User: The target is an HTH cro/C1-type domain-containing protein from Alicyclobacillaceae.

Target sequence: MSDLQKYLEKRLENHEFRKAWEESRLEHEVARQLIQLRMKSGLTQEQLAEKVHTKQSEIARIENGKQNISIDKLKKIAEAMGGTVDIQITSVPECQKQ

Starting antibody Fv, numbered sequentially along each chain: VH: EVQLVESGGGLVKPGGSLRLSCAASGYTFTDYYIHWVRQAPGKGLEWIGYIYPKNDYTHYNEKFKTRFTISVDKAKNSAYLQMNSLRAEDTAVYYCTRNLFPTNALAYWGQGTLVTVSS VL: DIQMTQSPSSLSASVGDRVTITCRASEDIDDVLAWYQQKPGKVPKLLIYDASILETGVPSRFSGTGSGTDYTLTISSLQPEDVATYFCQQYLETPFTFGQGTKLEIK

In silico complex, binder last:
Amino acid sequence: MSDLQKYLEKRLENHEFRKAWEESRLEHEVARQLIQLRMKSGLTQEQLAEKVHTKQSEIARIENGKQNISIDKLKKIAEAMGGTVDIQITSVPECQKQ
Amino acid sequence: EVQLVESGGGLVKPGGSLRLSCAASGYTFTDYYIHWVRQAPGKGLEWIGYIYPKNDYTHYNEKFKTRFTISVDKAKNSAYLQMNSLRAEDTAVYYCTRNLFPTNALAYWGQGTLVTVSS
Amino acid sequence: DIQMTQSPSSLSASVGDRVTITCRASEDIDDVLAWYQQKPGKVPKLLIYDASILETGVPSRFSGTGSGTDYTLTISSLQPEDVATYFCQQYLETPFTFGQGTKLEIK
């Protein structure tokens, strides 16, 4: 089990965090993927902030999963780490719409 | 088991220098940050700075930046705090700590090493 | 720099009491806060991180709440082994500052 997975599982043990996580899953999934990419890149939050010309505190807030991030900012942060952003928006199958 | 063991503390005269060591074990040394924190006797905690061993990136509390240097030896899984121009107010127990990935919360603490700066 | 102010500086309570310790940041730290316990003669121990998440092995009588600038550590039923000094720390931005501590004693 990776350290990132251990961290996320521990946070989900908290009932209030788990409830908030279920209500804003997309924001937390974005945070998870950005943390993973930063870990792979071997960068600190401060180094990443320098690359994208922002404050370390902004990176920390985004990674905590509480900040709504614009698509433009998400793209800049991912690209600073050698990543790309691809988004899929799919329809819910008709039998599940009820 | 994650372990951090500080060494190198002792008595030093004002204006002197001392290098503290932190031997780390039980984890992949380059994957986590090492922070240095100090505590004057009977007082609170003060953050000194951190190093990321993977790329040697450091950041210091501005208060210490001109006198203290943090470094690592990856081959020995060790971090160091070089302290110069020591003053009486630098008398404290010095801790090395490791973060709780991916945060900078300090999950693992060594037992500390006492530095006494006195005439 | 973000200043962390704890209240009270010291506190005496009886076994079984509900104890609260507060921590105020000089600016919004968005839950990027930890609580540490330091028992007499011991090293600090992480209790809570990200304002509300209990570290492994920490008794469930400890909890963290708060948001923005105001955070609280609560001990729901004080035990004799909880005699310690408690510190908060923000790690939103460097320097990662600590509060001055709250010394908790048993009456």
């Amino acid at each position: 089990m990776s350290d990132l997975q251990k961290y996320l599982e521990k946070r989900l043990e908290n009932h209030e965090f788990r409830k908030a996580w279920e209500e804003s899953r997309l924001e937390h999934e974005v945070a998870r993927q950005l943390i993973q990419l930063r870990m792979k890149s071997g960068l600190t939050q401060e180094q990443l902030a320098e690359k994208v010309h922002t404050k370390q505190s902004e990176i920390a807030r985004i990674e905590n999963g509480k900040q709504n991030i614009s698509i433009d900012k998400l793209k800049k942060i991912a690209e600073a780490m050698g990543g790309t952003v691809d988004i899929q928006i799919t329809s819910v199958p008709e039998c599940q719409k009820q | 088991e994650v372990q951090l063991v500080e060494s190198g503390g002792g008595l030093v005269k004002p204006g002197g220098s001392l290098r503290l060591s932190c031997a780390a074990s039980g984890y992949t040394f380059t994957d986590y940050y090492i922070h240095w924190v100090r505590q004057a006797p009977g007082k609170g905690l003060e953050w000194i700075g951190y190093i990321y061993p993977k790329n040697d990136y450091t950041h210091y509390n501005e208060k210490f930046k001109t006198r203290f240097t943090i470094s690592v030896d990856k081959a020995k899984n060790s971090a160091y705090l070089q302290m110069n121009s020591l003053r009486a107010e630098d008398t404290a127990v010095y801790y090395c700590t490791r973060n709780l990935f991916p945060t900078n919360a300090l999950a693992y603490w060594g037992q500390g090493t006492l530095v006494t700066v006195s005439s | 720099d973000i200043q962390m102010t704890q209240s009270p500086s010291s506190l005496s309570a009886s076994v079984g009491d509900r104890v609260t310790i507060t921590c105020r940041a000089s600016e919004d730290i968005d839950d990027v806060l930890a609580w540490y316990q330091q028992k007499p003669g011991k090293v600090p121990k992480l209790l809570i991180y990200d304002a509300s998440i209990l570290e492994t092995g920490v008794p469930s009588r400890f909890s963290g709440t708060g948001s923005g600038t105001d955070y609280t550590l609560t001990i729901s039923s004080l035990q004799p082994e909880d005699v310690a000094t408690y510190f908060c720390q923000q790690y939103l931005e460097t320097p990662f500052t600590f509060g001055q501590g709250t010394k908790l004693e048993i009456k």

Expert: All structures and binding changes here are computed, reflecting how a prediction model rates each variant's interface, and none is measured.

User: Would VL D28N/L92R bind the target more weakly than the starting design, or more strongly?

Expert: Far more weakly, the prediction says. In the starting reference, VL Asp28 hydrogen-bonds through its backbone to target Arg61, while VL Leu92 rests against target Ser57 and Arg61. The variant has no reliable pose. Removing an acid and adding a base beside that arginine may cause repulsion.

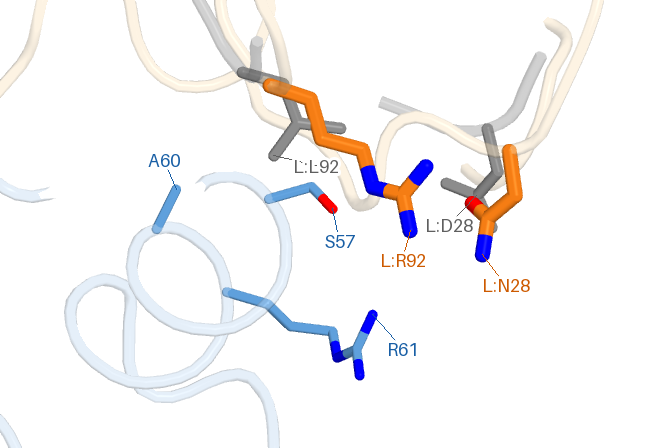
VL D28N/L92R near target Ser57, Ala60 and Arg61, with old side chains gray, new ones orange and target residues blue. Throughout, dashed lines are the polar contacts of just the one model drawn; some don't hold up in repeat predictions, and the text doesn't count them.

User: How does VH Y52N/D56G stack up against the reference?

Expert: Roughly level in predicted binding, so the reference stays. VH Tyr52 lies along the target's Gly42–Thr44 loop. Asparagine keeps the Thr44 contact and hydrogen-bonds to target Gln47 and the Gly42 backbone, perhaps making up for the lost ring. VH position 56 makes no lasting contact either way.

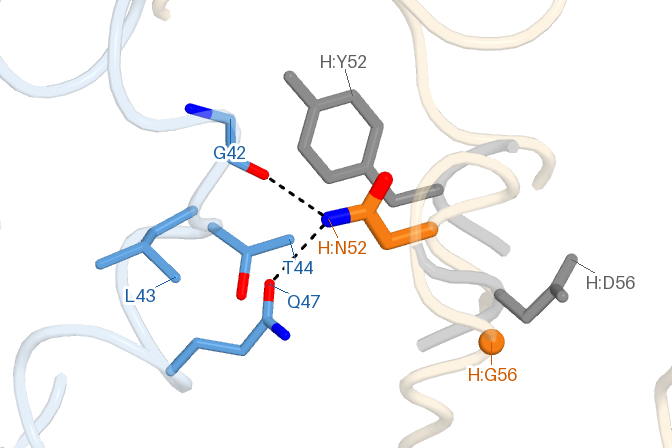
VH Y52N/D56G with target Gly42, Leu43, Thr44 and Gln47.

User: Is binding gained or reduced with VL D28E/L92E?

Expert: Reduced, by the prediction. Acids might seem suited to target Arg61, but the model cannot place this variant with confidence. Losing the nonpolar packing of VL Leu92 is a possible cause, though the two replacements can't be separated here.

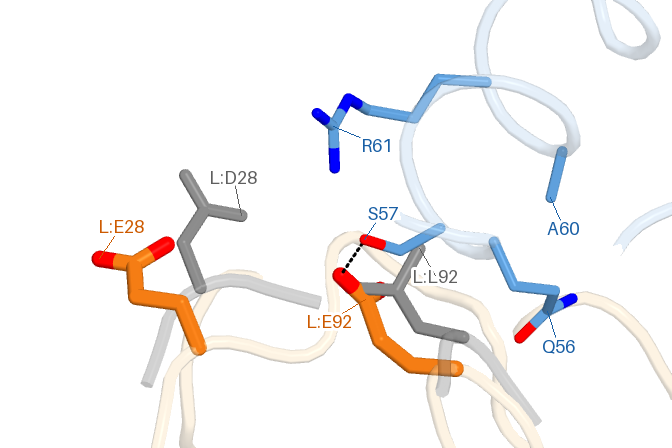
VL D28E/L92E with target Gln56, Ser57, Ala60 and Arg61.

User: Would VL V32F help or hurt the interaction?

Expert: It is predicted to help, and becomes the reference. VL Val32 only grazes target Asn64, whereas phenylalanine reaches Ala60, Arg61 and Asn64 on the target helix. The broad ring probably covers surface that valine is too short to fill, outweighing some contacts lost by neighboring VL Asp30.

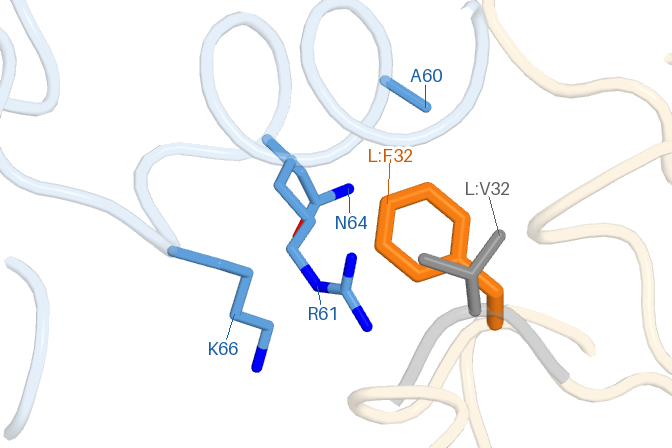
VL V32F with target Ala60, Arg61, Asn64 and Lys66.

User: Would VL Y49V bind more weakly or more strongly?

Expert: Probably neither; the predictions are about equal, and the reference stands. Framework residue VL Tyr49 leans on target Tyr7, and valine gives that up. The contact looks dispensable, though a new hydrogen bond from VL Thr56 to target Lys10 may compensate.

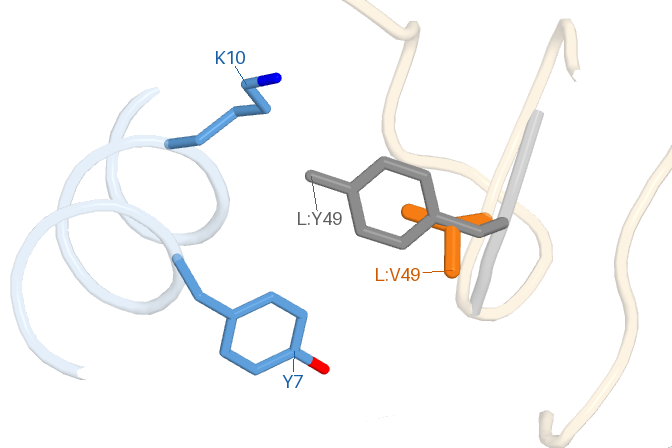
VL Y49V with target Tyr7 and Lys10.

User: How does VH Y50F with VL D30R compare?

Expert: Far behind in predicted binding, with no dependable pose. VH Tyr50 hydrogen-bonds to target Glu46, which phenylalanine cannot do without the hydroxyl. VL Asp30 forms a salt bridge with target Arg61, where arginine would set like charges together. Either change could be responsible.

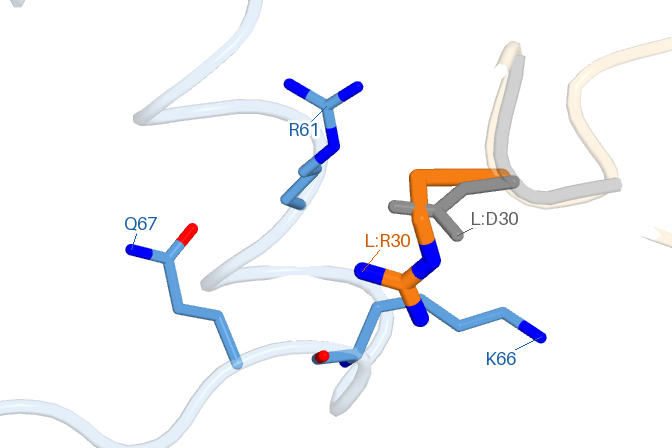
VL D30R, overlaid on the reference pose, with target Arg61, Lys66 and Gln67.

User: Is binding gained or reduced with VH K54R/Y57W plus VL S52P/L92F?

Expert: Sharply reduced, the model suggests. VH Arg54 settles against target Gly42, and VH Trp57 hydrogen-bonds to target Glu46 where tyrosine bonded to Glu50. VL Pro52 and VL Phe92 still touch the target but lose backbone hydrogen bonds to its Asn14 and Gln56, respectively. VH Phe101 also leaves target Asp3 and Leu4. These losses may add up, with no single culprit identifiable.

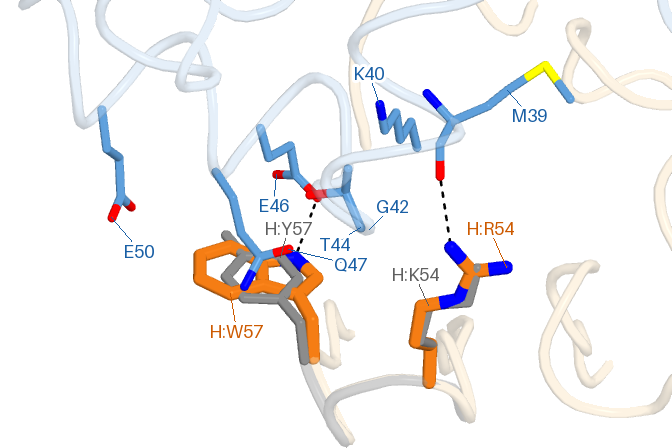
VH K54R/Y57W with target Met39, Lys40, Gly42, Thr44, Glu46, Gln47 and Glu50.

User: Would VH Y50L/Y57G with VL D30Y/F32H help or hurt?

Expert: Hurt badly, as modelled, and no convincing pose emerges. The variant removes both VH tyrosines around target Thr44 and Glu46, the VL Asp30 salt bridge to target Arg61, and the VL Phe32 ring beside it. Disrupting two patches at once probably leaves too little support.

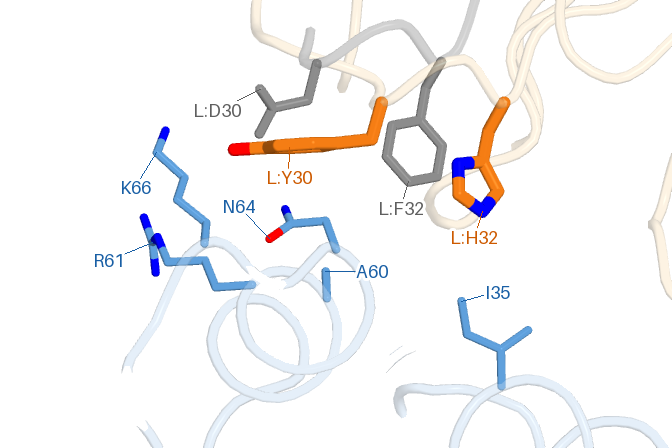
VL D30Y/F32H with target Ile35, Ala60, Arg61, Asn64 and Lys66.

User: Would VH N99Q with VL D31R bind more weakly or more strongly?

Expert: More strongly, by prediction, so this is the new reference. The local contacts don't explain it: VH position 99 has no stable contact, and VL Arg31 swaps a salt bridge with target Lys66 for a nearby like charge. Elsewhere, VH Tyr32 gains packing against target Met39 and VH Tyr52 against target Leu43, so a small repositioning may contribute.

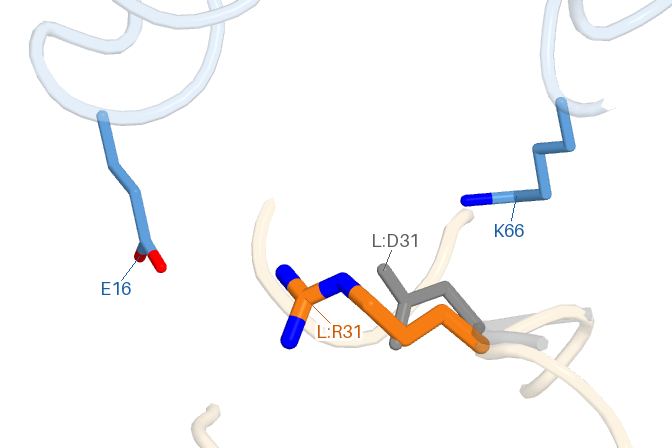
VL D31R with target Glu16 and Lys66.

User: Where does VH P102M with VL T94H stand against the reference?

Expert: Far behind, computationally. VH Pro102, in CDR-H3, nestles against target Leu4, Tyr7 and Ile35; methionine trades Leu4 for Met39. VL His94 touches target Glu46 and Gln56 but lacks threonine's hydrogen bond to Glu46. Losing that bond or proline's rigidity could matter, and VH Tyr32 also loses packing against target Asp3 and Met39.

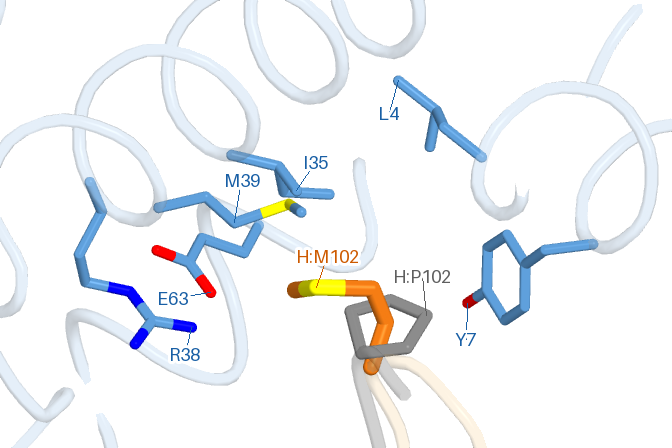
VH P102M with target Leu4, Tyr7, Ile35, Arg38, Met39 and Glu63.

User: Is binding gained or reduced with VL D28N/D50S/I53P/L92I?

Expert: Neither; predicted binding is about unchanged, and the reference holds. VL Ile92 preserves leucine's contacts, VL Pro53 still meets target Arg11 and Asn14, and VL position 28 remains marginal. VL Ser50 loses a hydrogen bond to target Tyr7 and a salt bridge to Arg11, perhaps offset by a new bridge from VL Glu55 to target Lys10. D28N being tolerated here points toward L92R in the first variant's decline.

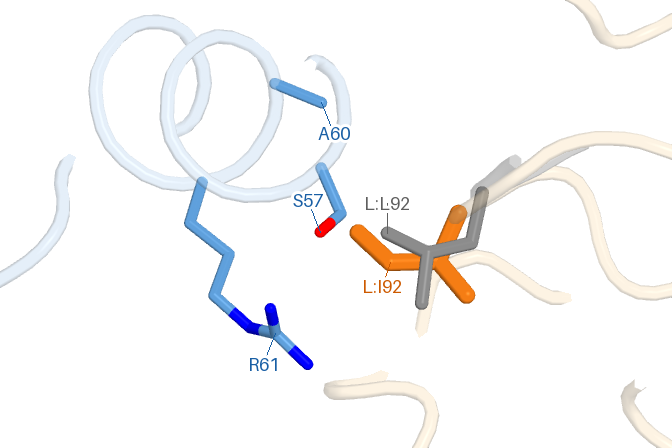
VL L92I with target Ser57, Ala60 and Arg61.

User: Would VH Y32H/Y33E help or hurt?

Expert: Help, according to the model, and both carry forward. VH His32 keeps tyrosine's hydrogen bond and packing with target Asp3. VH Glu33 gives up contacts with target Thr44 and Gln45 and sits near the like-charged target Glu46. VH Tyr50 gains a hydrogen bond to target Thr44, but the contacts explain the improvement poorly.

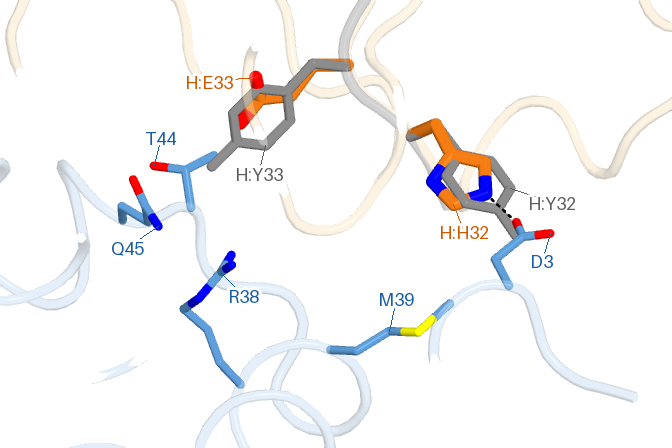
VH Y32H/Y33E with target Asp3, Arg38, Met39, Thr44 and Gln45.

User: Would VH T30S/K54R/A105V with VL F96L bind more weakly or more strongly?

Expert: More strongly is the prediction, making it the reference. Where VH Lys54 only brushes the target, arginine hydrogen-bonds to the backbone of target Met39 and Lys40, suiting the exposed carbonyls at a helix end. The other replacements make no lasting contact, but the like-charge pairings of VH Glu33 and VL Arg31 disappear. K54R is a plausible contributor, though it is never tried alone and also appears in an earlier, much poorer variant without these bonds.

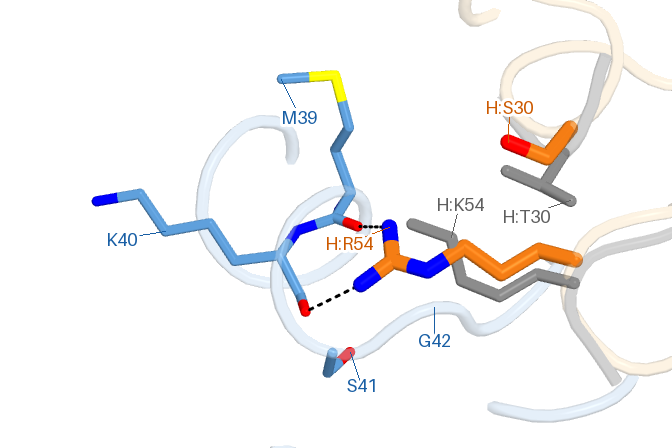
VH T30S/K54R with target Met39, Lys40, Ser41 and Gly42.

User: How does VH R54S/Y57A/L100G/F101L measure up?

Expert: Far behind in predicted binding. VH Ser54 loses arginine's hydrogen bonds, and VH Ala57 keeps only target Gln47 among tyrosine's partners. VH Leu101 touches target Leu4 and Tyr7 but misses Asp3, Ile35 and Met39, which phenylalanine covers. VH Gly100 may loosen the loop. Together, the smaller side chains probably leave the interface underfilled.

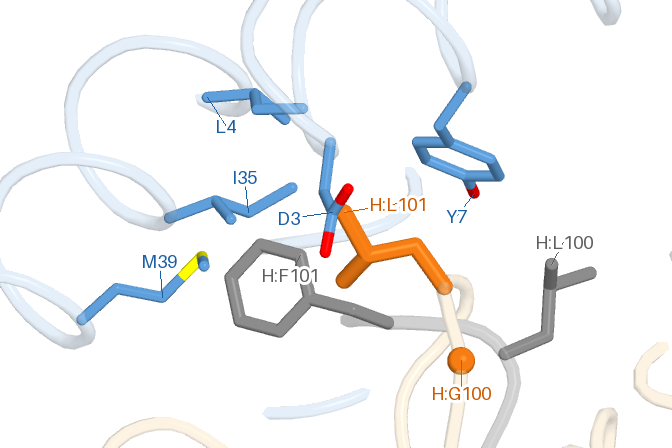
VH L100G/F101L with target Asp3, Leu4, Tyr7, Ile35 and Met39.

User: Is binding gained or reduced with VL L92E?

Expert: Reduced, as predicted, so it is not kept. Glutamate gains a salt bridge to target Arg61 and a hydrogen bond to Ser57, but loses leucine's packing against Arg61 and its backbone bond to target Gln56. This position seems to prefer an aliphatic side chain even to a complementary charge.

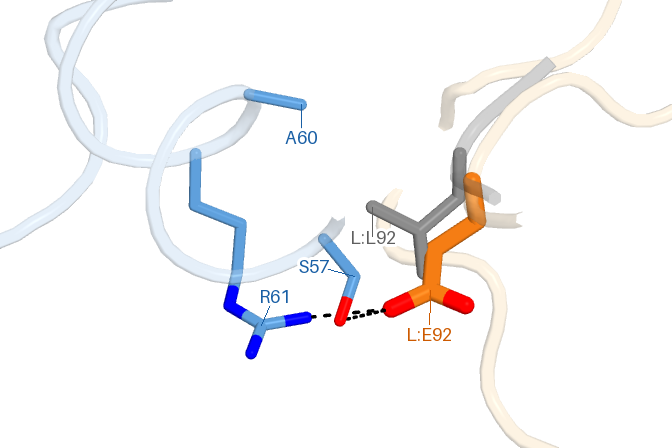
VL L92E with target Ser57, Ala60 and Arg61.

User: Which design is best overall?

Expert: The one carrying VH T30S/Y32H/Y33E/K54R/N99Q/A105V and VL D31R/V32F/F96L. It is predicted to bind far better than the start, with a confidently modelled interface in which VL Arg31 forms a salt bridge to target Glu16.

Final sequence: VH: EVQLVESGGGLVKPGGSLRLSCAASGYTFSDHEIHWVRQAPGKGLEWIGYIYPRNDYTHYNEKFKTRFTISVDKAKNSAYLQMNSLRAEDTAVYYCTRQLFPTNVLAYWGQGTLVTVSS VL: DIQMTQSPSSLSASVGDRVTITCRASEDIDRFLAWYQQKPGKVPKLLIYDASILETGVPSRFSGTGSGTDYTLTISSLQPEDVATYFCQQYLETPLTFGQGTKLEIK

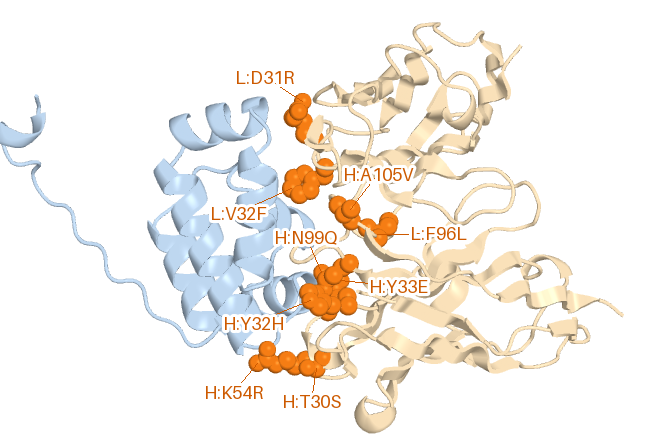
The final complex, with the target pale blue, the binder pale orange and side chains that differ from the start as orange spheres.

User: What does this target want from a binder?

Expert: Around target Arg61, the predictions favor an aromatic ring at VL 32, the only gain isolated to one replacement, along with leucine or isoleucine at VL 92 and aspartate at VL 30. They disfavor charge at VL 92, and probably arginine at VL 30.

Other preferences rest on combined replacements and are less certain. The target's nonpolar patch of Leu4, Tyr7, Ile35 and Met39 suits VH Phe101 and VH Pro102. Its Thr44–Glu50 stretch suits tyrosines at VH 50 and 57, which both pack and hydrogen-bond, with VL Thr94 also bonding to target Glu46. The target backbone at Met39 and Lys40 suits a long donor such as VH Arg54. VL 49 and VH 52 appear more forgiving, but the predictions argue against shrinking several of the main contact residues together or trading close packing for a salt bridge.